Scientist: The target is a DUF4136 domain-containing protein from Flavobacteriaceae, and the binder is a 69-residue minibinder.

Target sequence: MKRLLLLVLVLPSFVMAQEKIGNKIYKYGDVYHSIVGATLVSFDEAKAKTMSKTLEYFSDAGAKNIQSYTSVFLPGTEVSENTFIGTLDKRNIQTLIVIDIIDASQASMSRTTTSGFASANQKREKSISSTDNGWSSKSKGKSTSSSTSISTTKNVDFVTELNLRLTIFSKNDGFSAPVAVVEGRATNESPDTTPDQMARRIVRRMVKALDKQRAF

Starting design: MSIDIKDLKVKVISRTENLIIYQLNTGQKVRYEKNSEGEWVSSAEQEDGTWVPLTEDEKEAVSEAIEDR

The two are predicted to dock like this:
């Protein structure tokens, strides 16, 4: 009981205090020496180039014996928890890193009009505040004048913001609870930037920040 | 390679519905132009005045520099 009380007092302060560790990169928990030994990386949403670059970024920063989830487990195969843990143990994996997409925003953007604010795909602000569609759904929350909205939408679904979460698990507790979490964000104003390029940008920044924090 | 992507910085020089021109910190210009199909094409001005399409890695670097400006 006393331990829980002390943990509650300390944990809320520490956990609620998000720490910036890089360009749009934030951590929760202590990442120091959190990525040690043979390391397995899972990033299910990553296309082949992004996974390859992810492994490269970790290796260049000093992670040793870095492997992808798909180099260990066949894609599309269900893996039981016992088989998963048993495989990690047999391969002496010390660290498991799971990368997820936690948010992606899409919006139409107008860059050329003096009324661009009105048709205002000031994306999140408009989509949040103005309509029961409550969606950035589409844009618009917006003026009651629908004609303005129509002129700004070229039926383009862009990912204009991408948020990733990188979760670190350790063999020390059987990969049961996160050691630390890193969150990263990117925005896009370039008309031909893909979500996959944004993901690589975020992961590179995360790995650089982890290196600076001596995670390896 | 049509541009130098190391420590890249950009400024907007011109922006219309169909055309965006960026000035790079190297002195080069990068142009995003919408073609007749509505697709954006990116290119960099060379010393001889021709425009050479950006590679995927160059697009990635330019996009990041735009985010960071």
């Amino acid at each position: 009981m006393k331990r829980l009380l002390l943990l509650v007092l300390v944990l809320p302060s520490f956990v609620m205090a998000q720490e910036k560790i890089g360009n749009k990169i934030y951590k929760y928990g202590d990442v120091y020496h959190s990525i040690v030994g043979a390391t397995l990386v899972s990033f299910d949403e990553a296309k082949a180039k992004t996974m390859s670059k992810t492994l490269e970024y970790f290796s260049d920063a000093g992670a040793k014996n870095i492997q992808s989830y798909t180099s260990v487990f066949l894609p599309g195969t269900e893996v039981s928890e016992n088989t998963f843990i048993g495989t990690l143990d047999k391969r002496n994996i010390q660290t498991l890193i799971v990368i997820d997409i936690i948010d992606a925003s899409q919006a139409s953007m107008s860059r050329t009009t003096t009324s661009g604010f009105a048709s205002a795909n000031q994306k999140r602000e408009k989509s949040i505040s103005s309509t029961d569609n409550g969606w950035s759904s589409k844009s618009k929350g917006k003026s009651t004048s629908s004609s303005t909205s129509i002129s700004t939408t070229k039926n383009v679904d862009f990912v204009t913001e991408l948020n990733l979460r990188l979760t670190i698990f350790s063999k020390n507790d059987g990969f049961s609870a996160p050691v630390a979490v890193v969150e990263g964000r990117a925005t896009n104003e370039s008309p031909d930037t893909t979500p996959d390029q944004m993901a690589r940008r975020i992961v590179r920044r995360m790995v650089k920040a982890l290196d600076k924090q001596r995670a390896f | 390679m049509s541009i130098d992507i190391k420590d890249l910085k950009v400024k907007v020089i011109s922006r219309t519905e169909n055309l965006i021109i960026y000035q790079l910190n190297t002195g080069q210009k990068v142009r995003y132009e919408k073609n007749s199909e509505g697709e954006w094409v990116s290119s960099a001005e060379q010393e001889d005045g021709t425009w050479v399409p950006l590679t995927e890695d160059e697009k990635e670097a330019v996009s990041e520099a735009i985010e960071d400006r």

How does the binder sit?

Colleague: The structures and binding effects here are all predictions, not experimental findings. The binder's helix lies against a target helix bearing Q197, R200, R201, R204 and R205, and reaches the target's K24 and T187. The binder's strands rest I20, Y32 and W40 on P191 in a target loop.

Scientist: The starting design is our incumbent, the one to beat. K34R changes a lysine on the binder's third strand that has no steady target contact. Is predicted binding stronger or weaker?

Colleague: Neither; about equal. R34 only grazes the target's V156, so this probably just exchanges positive side chains at the margin. The incumbent stays.

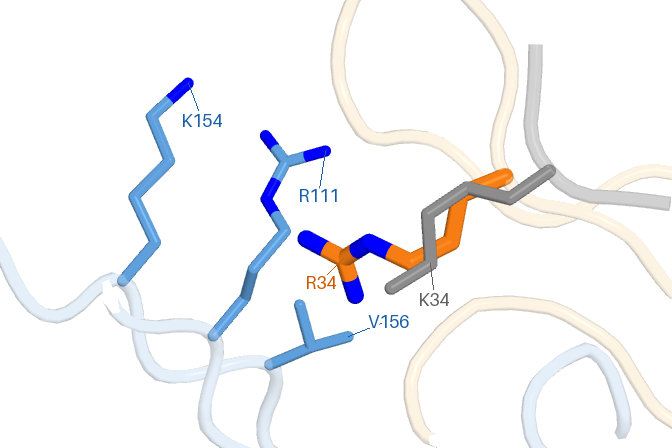
K34R, with the old side chain gray, the new one orange, and target residues R111, K154 and V156 blue. Dashes in these pictures mark polar contacts in a single prediction; the description keeps to bonds found in a majority of the models.

Scientist: On the binder's helix, E60 rests against the target's Q197 and forms a salt bridge with R200. Is the E60R design expected to bind worse?

Colleague: Yes, worse. The design has no reliable pose, so its new contacts are unknown. A reasonable inference is that reversing the charge turns attraction to R200 into repulsion.

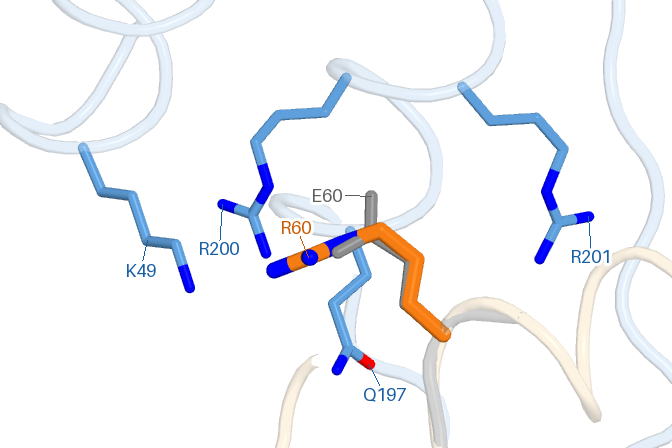
E60R laid onto the incumbent's pose, near target residues Q197, R200 and R201.

Scientist: E60F gives that same neighbour of Q197 and R200 an uncharged aromatic ring. What's the predicted verdict: a help, a hindrance, or neither?

Colleague: A hindrance, with no dependable placement. Since positive and neutral replacements both lose ground, the missing carboxylate may be the common cause, though both are also bulkier. E60 stays.

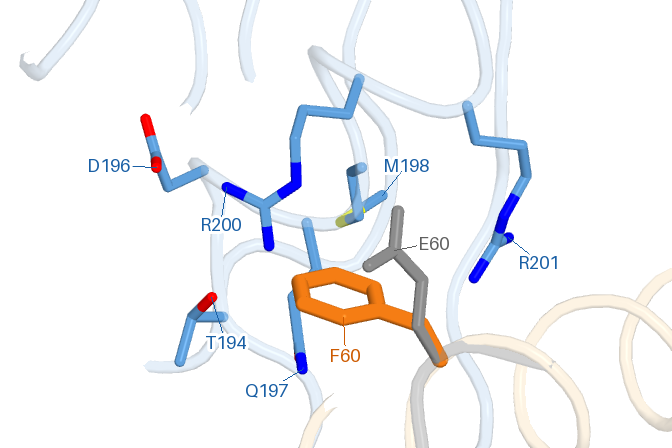
E60F overlaid on the incumbent's pose, with target residues including Q197, R200 and R201.

Scientist: At the end of the binder's helix, D68 hydrogen-bonds to the target's N23 and pairs with R205. What's the computed effect of D68H on binding?

Colleague: Neutral. The pose is uncertain, so contacts can't explain why histidine is tolerated. Perhaps a charge pair at the helix end contributes little. The substitution isn't kept.

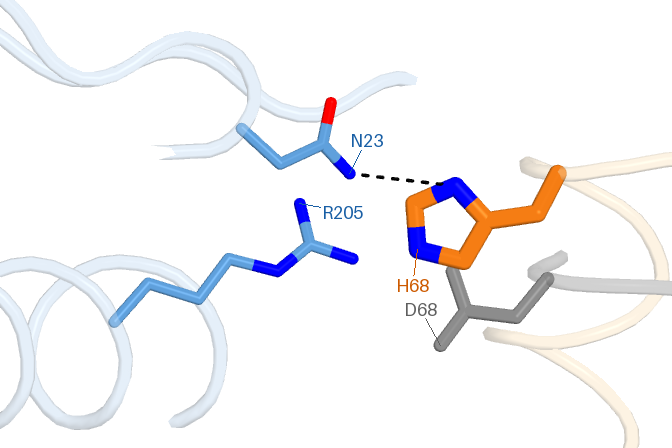
D68H beside target residues N23 and R205.

Scientist: Binder Y32 leans on the target's P191 and D192. Binder E67, on the helix, forms salt bridges with K24, R201 and R205, lies against A186 and T187, and hydrogen-bonds to the T187 backbone. Up, down, or flat: predicted binding after Y32E with E67K?

Colleague: Down, and no clear pose emerges. Y32E would put an acid near the target's D192, while E67K would put a positive charge among basic residues. Either could hurt, and this design can't separate them.

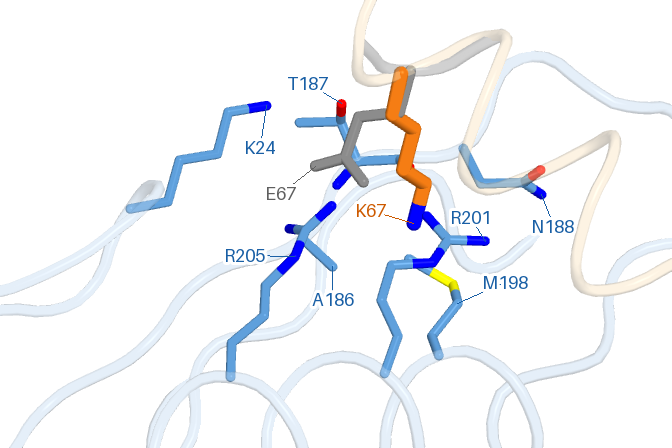
E67K placed on the incumbent's pose, near target residues K24, T187, R201 and R205.

Scientist: S63, midway along the binder's helix, sits against the target's T193 and hydrogen-bonds to it and to R201. Pick the word for modelled binding with S63L: stronger or weaker?

Colleague: Weaker. The new arrangement is unresolved, but leucine has no hydroxyl to make those bonds, and it may be too large for the space serine occupies.

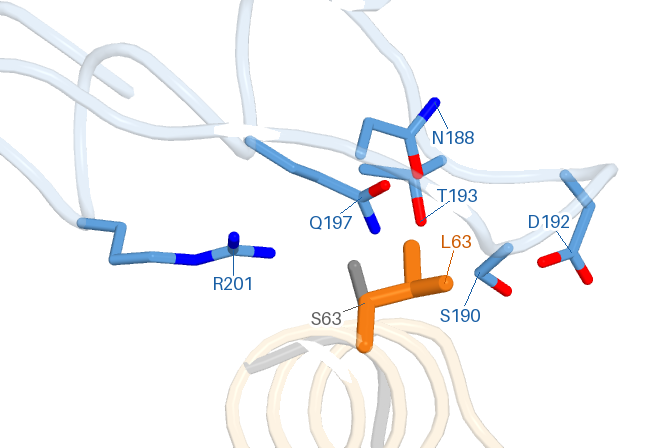
S63L superimposed on the incumbent's pose, near target residues N188, T193 and R201.

Scientist: Next door, binder E64 lies against the target's R201 and R205 and forms salt bridges with R204 and R205. Is E64Q predicted to bind worse?

Colleague: Yes, worse, without a trustworthy pose. Glutamine keeps nearly the same shape and can still hydrogen-bond, which suggests that the negative charge is what these arginines favor.

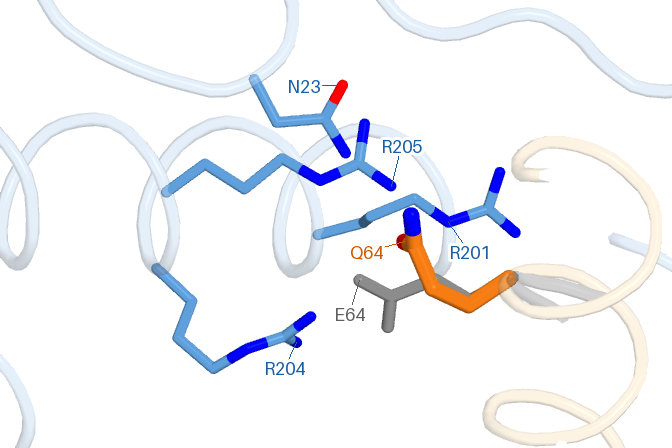
E64Q laid onto the incumbent's pose, with target residues R201, R204 and R205.

Scientist: Early in the binder's helix, E56 hydrogen-bonds to the target's Q197, while binder E67 pairs with K24, R201 and R205. Your verdict on E56T with E67T: help, hindrance, or neither?

Colleague: A hindrance, by prediction, and the binder can't be placed with confidence. Threonine is short, uncharged and branched close to the backbone, which helices tend to dislike. That could matter at either position.

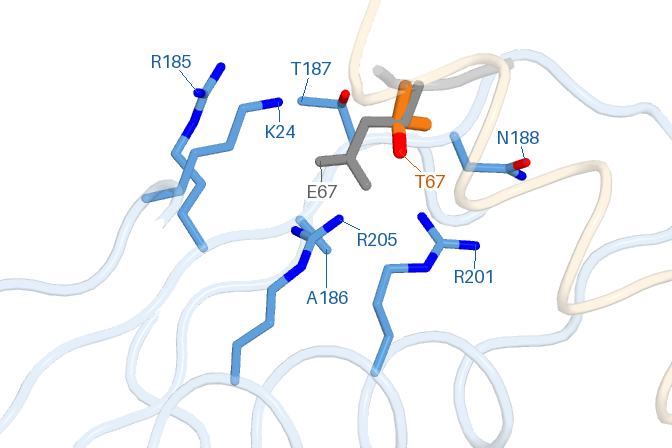
E67T overlaid on the incumbent's pose, near target residues K24, T187, R201 and R205.

Scientist: E67Y alone puts tyrosine where the binder's glutamate meets that basic cluster and the target's T187 backbone. What's the expected effect on binding?

Colleague: Negative. I have no firm contacts for the tyrosine. Its ring could in principle stack on an arginine, but that apparently doesn't make up for the carboxylate.

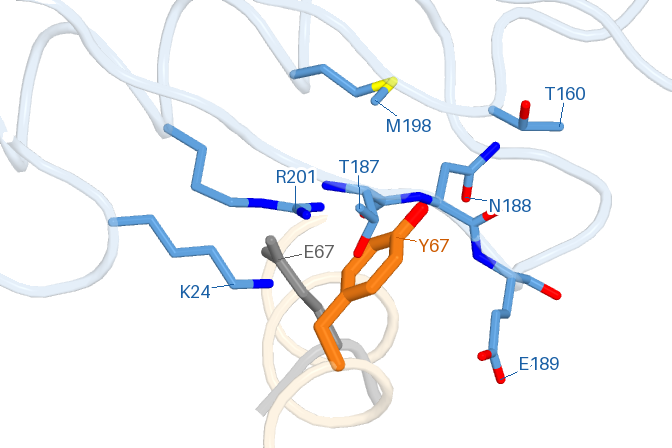
E67Y set on the incumbent's pose, near target residues K24, T187, N188 and R201.

Scientist: E67Q offers those same target partners an amide in place of the acid. Is computed binding up, down, or flat?

Colleague: Down, again with an uncertain pose. Glutamine is about the size of glutamate, so crowding is an unlikely explanation. Losing the charge that draws K24, R201 and R205 fits better.

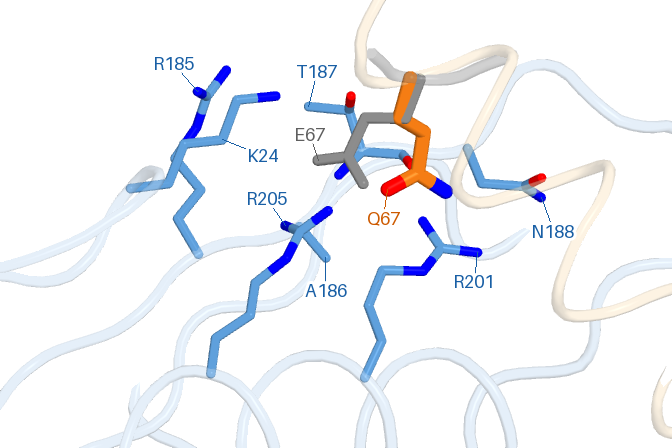
E67Q laid onto the incumbent's pose, among target residues K24, T187, R201 and R205.

Scientist: E56K replaces the binder glutamate that hydrogen-bonds to the target's Q197, with nothing else changed. Stronger or weaker in the prediction?

Colleague: Weaker. Where the lysine settles is unclear, but the target's K49 and R200 are nearby and would plausibly repel it.

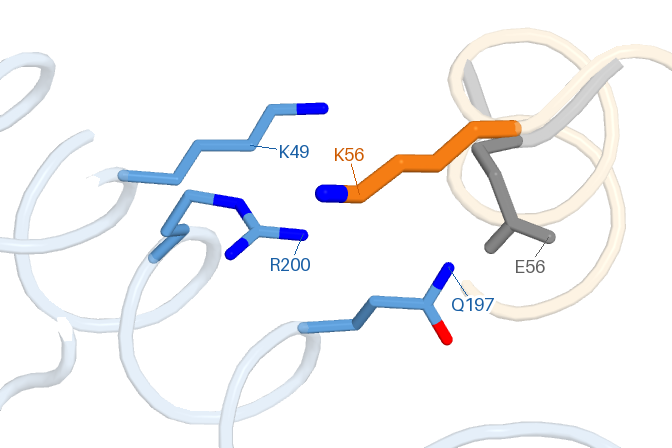
E56K superimposed on the incumbent's pose, with target residues K49, Q197 and R200.

Scientist: D57, on the binder's helix, only brushes the target's K49. Should we expect D57R to bind worse?

Colleague: Yes, worse is the prediction, with no settled pose. So faint a contact hardly explains it, but charges act at a distance, and arginine may be unwelcome near the target's K49 and K53. The starting design is still the incumbent.

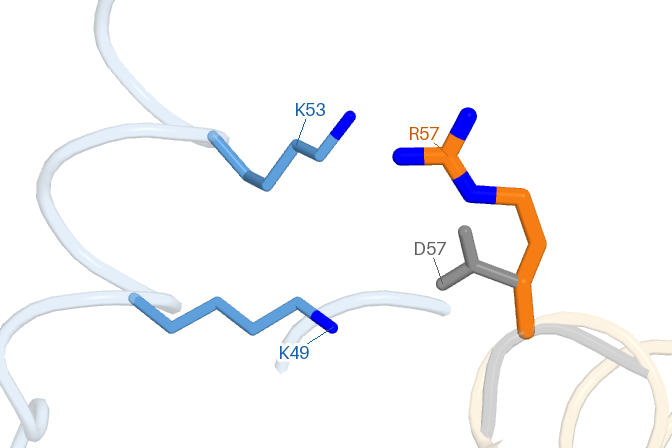
D57R overlaid on the incumbent's pose, near target residues K49 and K53.

Scientist: K59, also on the binder's helix, forms a salt bridge with the target's D192. Is K59I a help, a hindrance, or neither?

Colleague: A predicted help, and this design becomes the incumbent. I59 nestles against D192, while binder E56 gains salt bridges with K49 and R200 and a backbone hydrogen bond with Q197. Compact packing may be worth more than the flexible lysine's charge pair. Removing a positive charge near so basic a surface could also contribute.

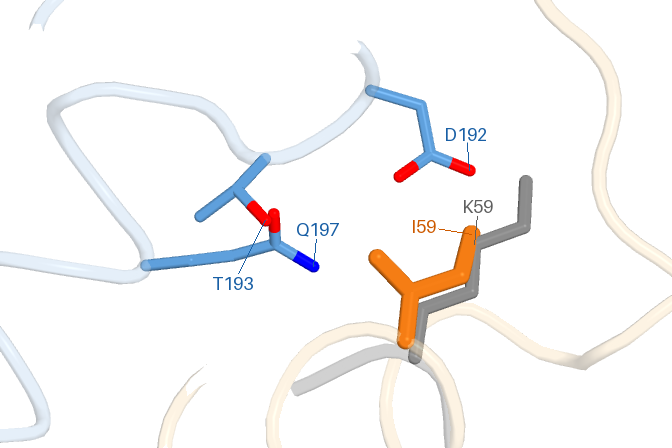
K59I with target residues D192, T193 and Q197.

Scientist: With I59 in place, take E17D and E56D together. E17, in a binder loop, pairs with the target's R111, and E56 has those links to K49, R200 and Q197. What's the modelled effect on binding?

Colleague: Positive, so both join the incumbent. D17 has no lasting target contact. D56 keeps the glutamate's interactions and adds packing and further hydrogen bonding with Q197. Elsewhere in the binder, I59 now also touches T193 and Q197, E60 shifts its salt bridge from R200 to R201, and S63 loses its hydrogen bond to T193. The shorter acid at 56 may seat the helix more snugly, but neither substitution can be credited alone.

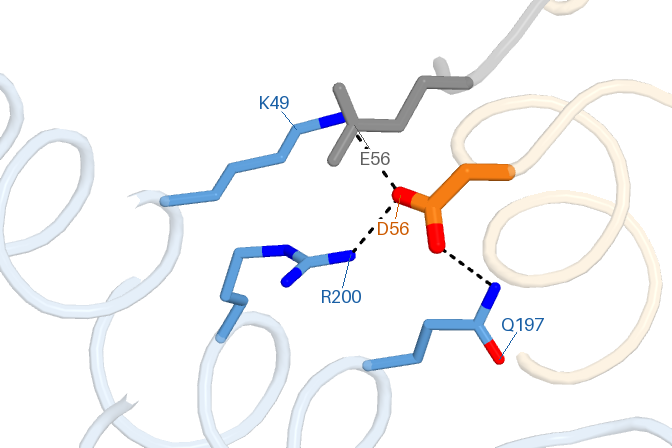
E56D with target residues K49, Q197 and R200.

Scientist: In this incumbent, R15 on the binder's first strand forms a salt bridge with the target's E189. Up, down, or flat: predicted binding after R15W?

Colleague: Up, and it is carried forward. W15 only skims E189. Binder S42 gains a backbone hydrogen bond with the target's D192, and binder W40 loses its contact with M109. The strands may settle differently against the target loop, but the contacts don't really explain the gain.

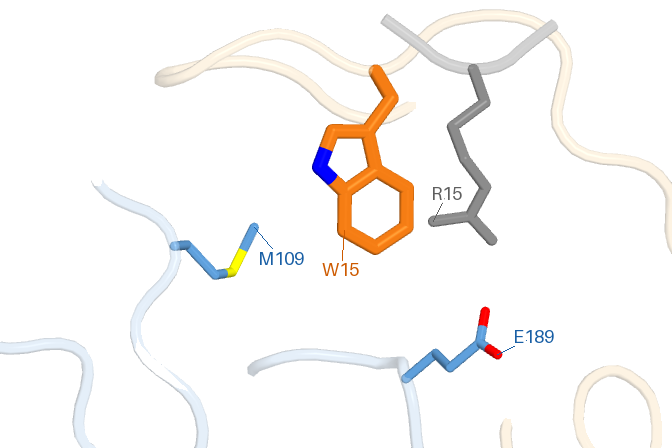
R15W beside target residues M109 and E189.

Scientist: Binder D56 pairs with the target's K49 and R200, and both touches and hydrogen-bonds to Q197. Which word fits expected binding after D56W: stronger or weaker?

Colleague: Weaker, by a long way, and with no credible pose. Tryptophan can't form those salt bridges, and its large ring probably fits poorly where a short acid sits. D56 stays.

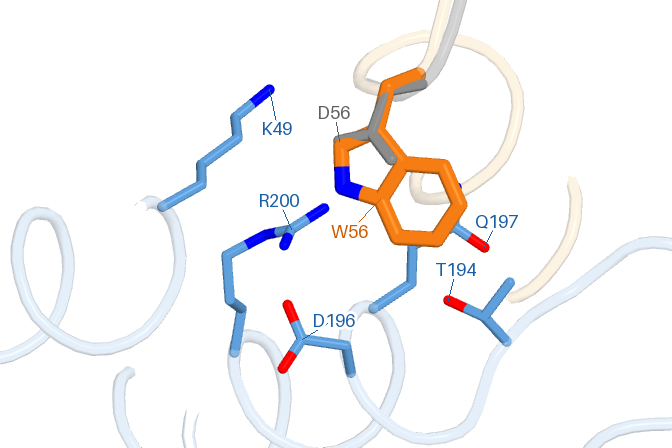
D56W placed on the incumbent's pose, near target residues K49, Q197 and R200.

Scientist: Binder Y32 now lies across the target's S190, P191 and D192, and binder E67 still engages K24, R201, R205 and T187. Is a design with Y32I and E67V predicted to bind worse?

Colleague: Yes, far worse, and its placement is unreliable. Isoleucine may cover the loop less well than a flat ring, and valine gives up the charge at 67. How much each contributes is unknown, and neither is kept.

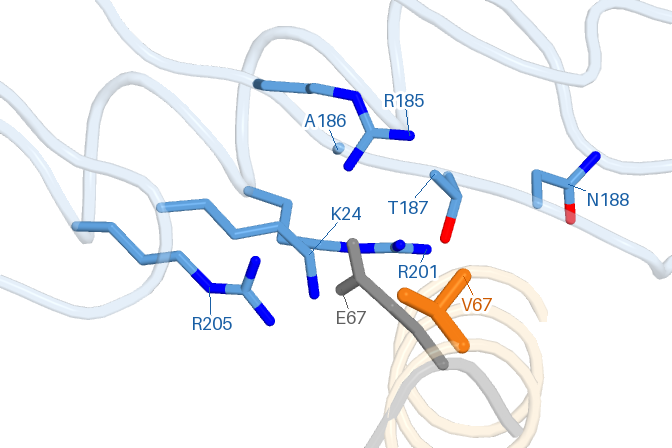
E67V laid onto the incumbent's pose, near target residues K24, T187, R201 and R205.

Scientist: E67N changes only that binder glutamate, with its salt bridges to the basic cluster and hydrogen bonds to T187. Help, hindrance, or neither?

Colleague: A large hindrance to computed binding. No convincing pose is available, but asparagine is both neutral and shorter, so it forfeits the salt bridges and may not reach T187. The incumbent holds.

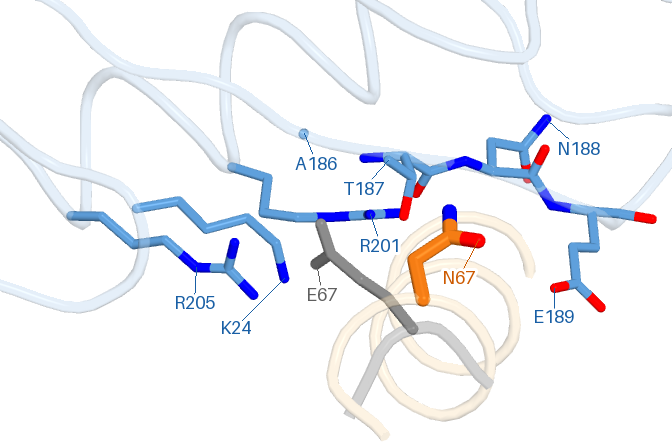
E67N overlaid on the incumbent's pose, with target residues K24, T187, R201 and R205.

Scientist: Which design is best overall?

Colleague: The one carrying R15W, E17D, E56D and K59I. It is predicted to bind far better than the start, with a confidently modelled interface.

Final design: MSIDIKDLKVKVISWTDNLIIYQLNTGQKVRYEKNSEGEWVSSAEQEDGTWVPLTDDEIEAVSEAIEDR

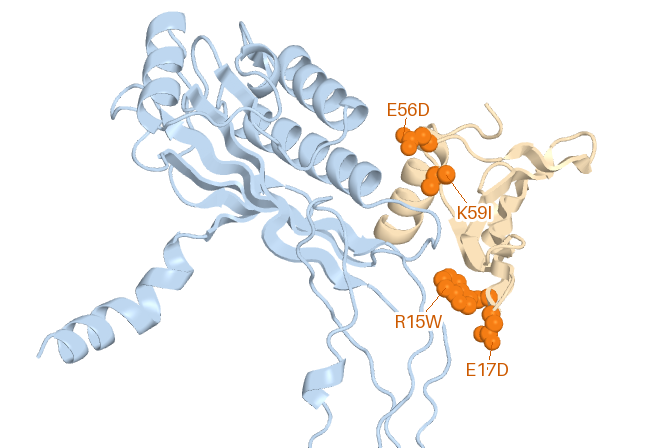
The final complex, with the target pale blue, the binder pale orange, and side chains that differ from the start as orange spheres.

Scientist: So what does this target want from a binder?

Colleague: The predictions favor an acidic helix facing its lysines and arginines. Binder E67 meets the target's K24, R201, R205 and T187, and binder E64 meets R204 and R205; even glutamine falls short at either position. Binder E60 pairs with R201, D57 with K49, and D56 with K49 and R200, although the advantage of aspartate at 56 appears only alongside E17D.

Among those acids, the predictions favor isoleucine at 59, against the target's D192, T193 and Q197, and a small polar serine at 63, bonding to N188 and R201. Binder I20, Y32 and W40 cover the target's P191, with Y22 and S42 hydrogen-bonding to the same loop, though none of these is changed on its own. Tryptophan is preferred to arginine at 15, for unclear reasons.

What the predictions discourage is positive charge or bulky rings in place of the acids from 56 to 67, neutral replacements at 64 or 67, and leucine's bulk at 63. The binder's salt bridges from K59 and R15 to target acids can be given up, while the acids facing the heart of the basic patch are the ones to keep.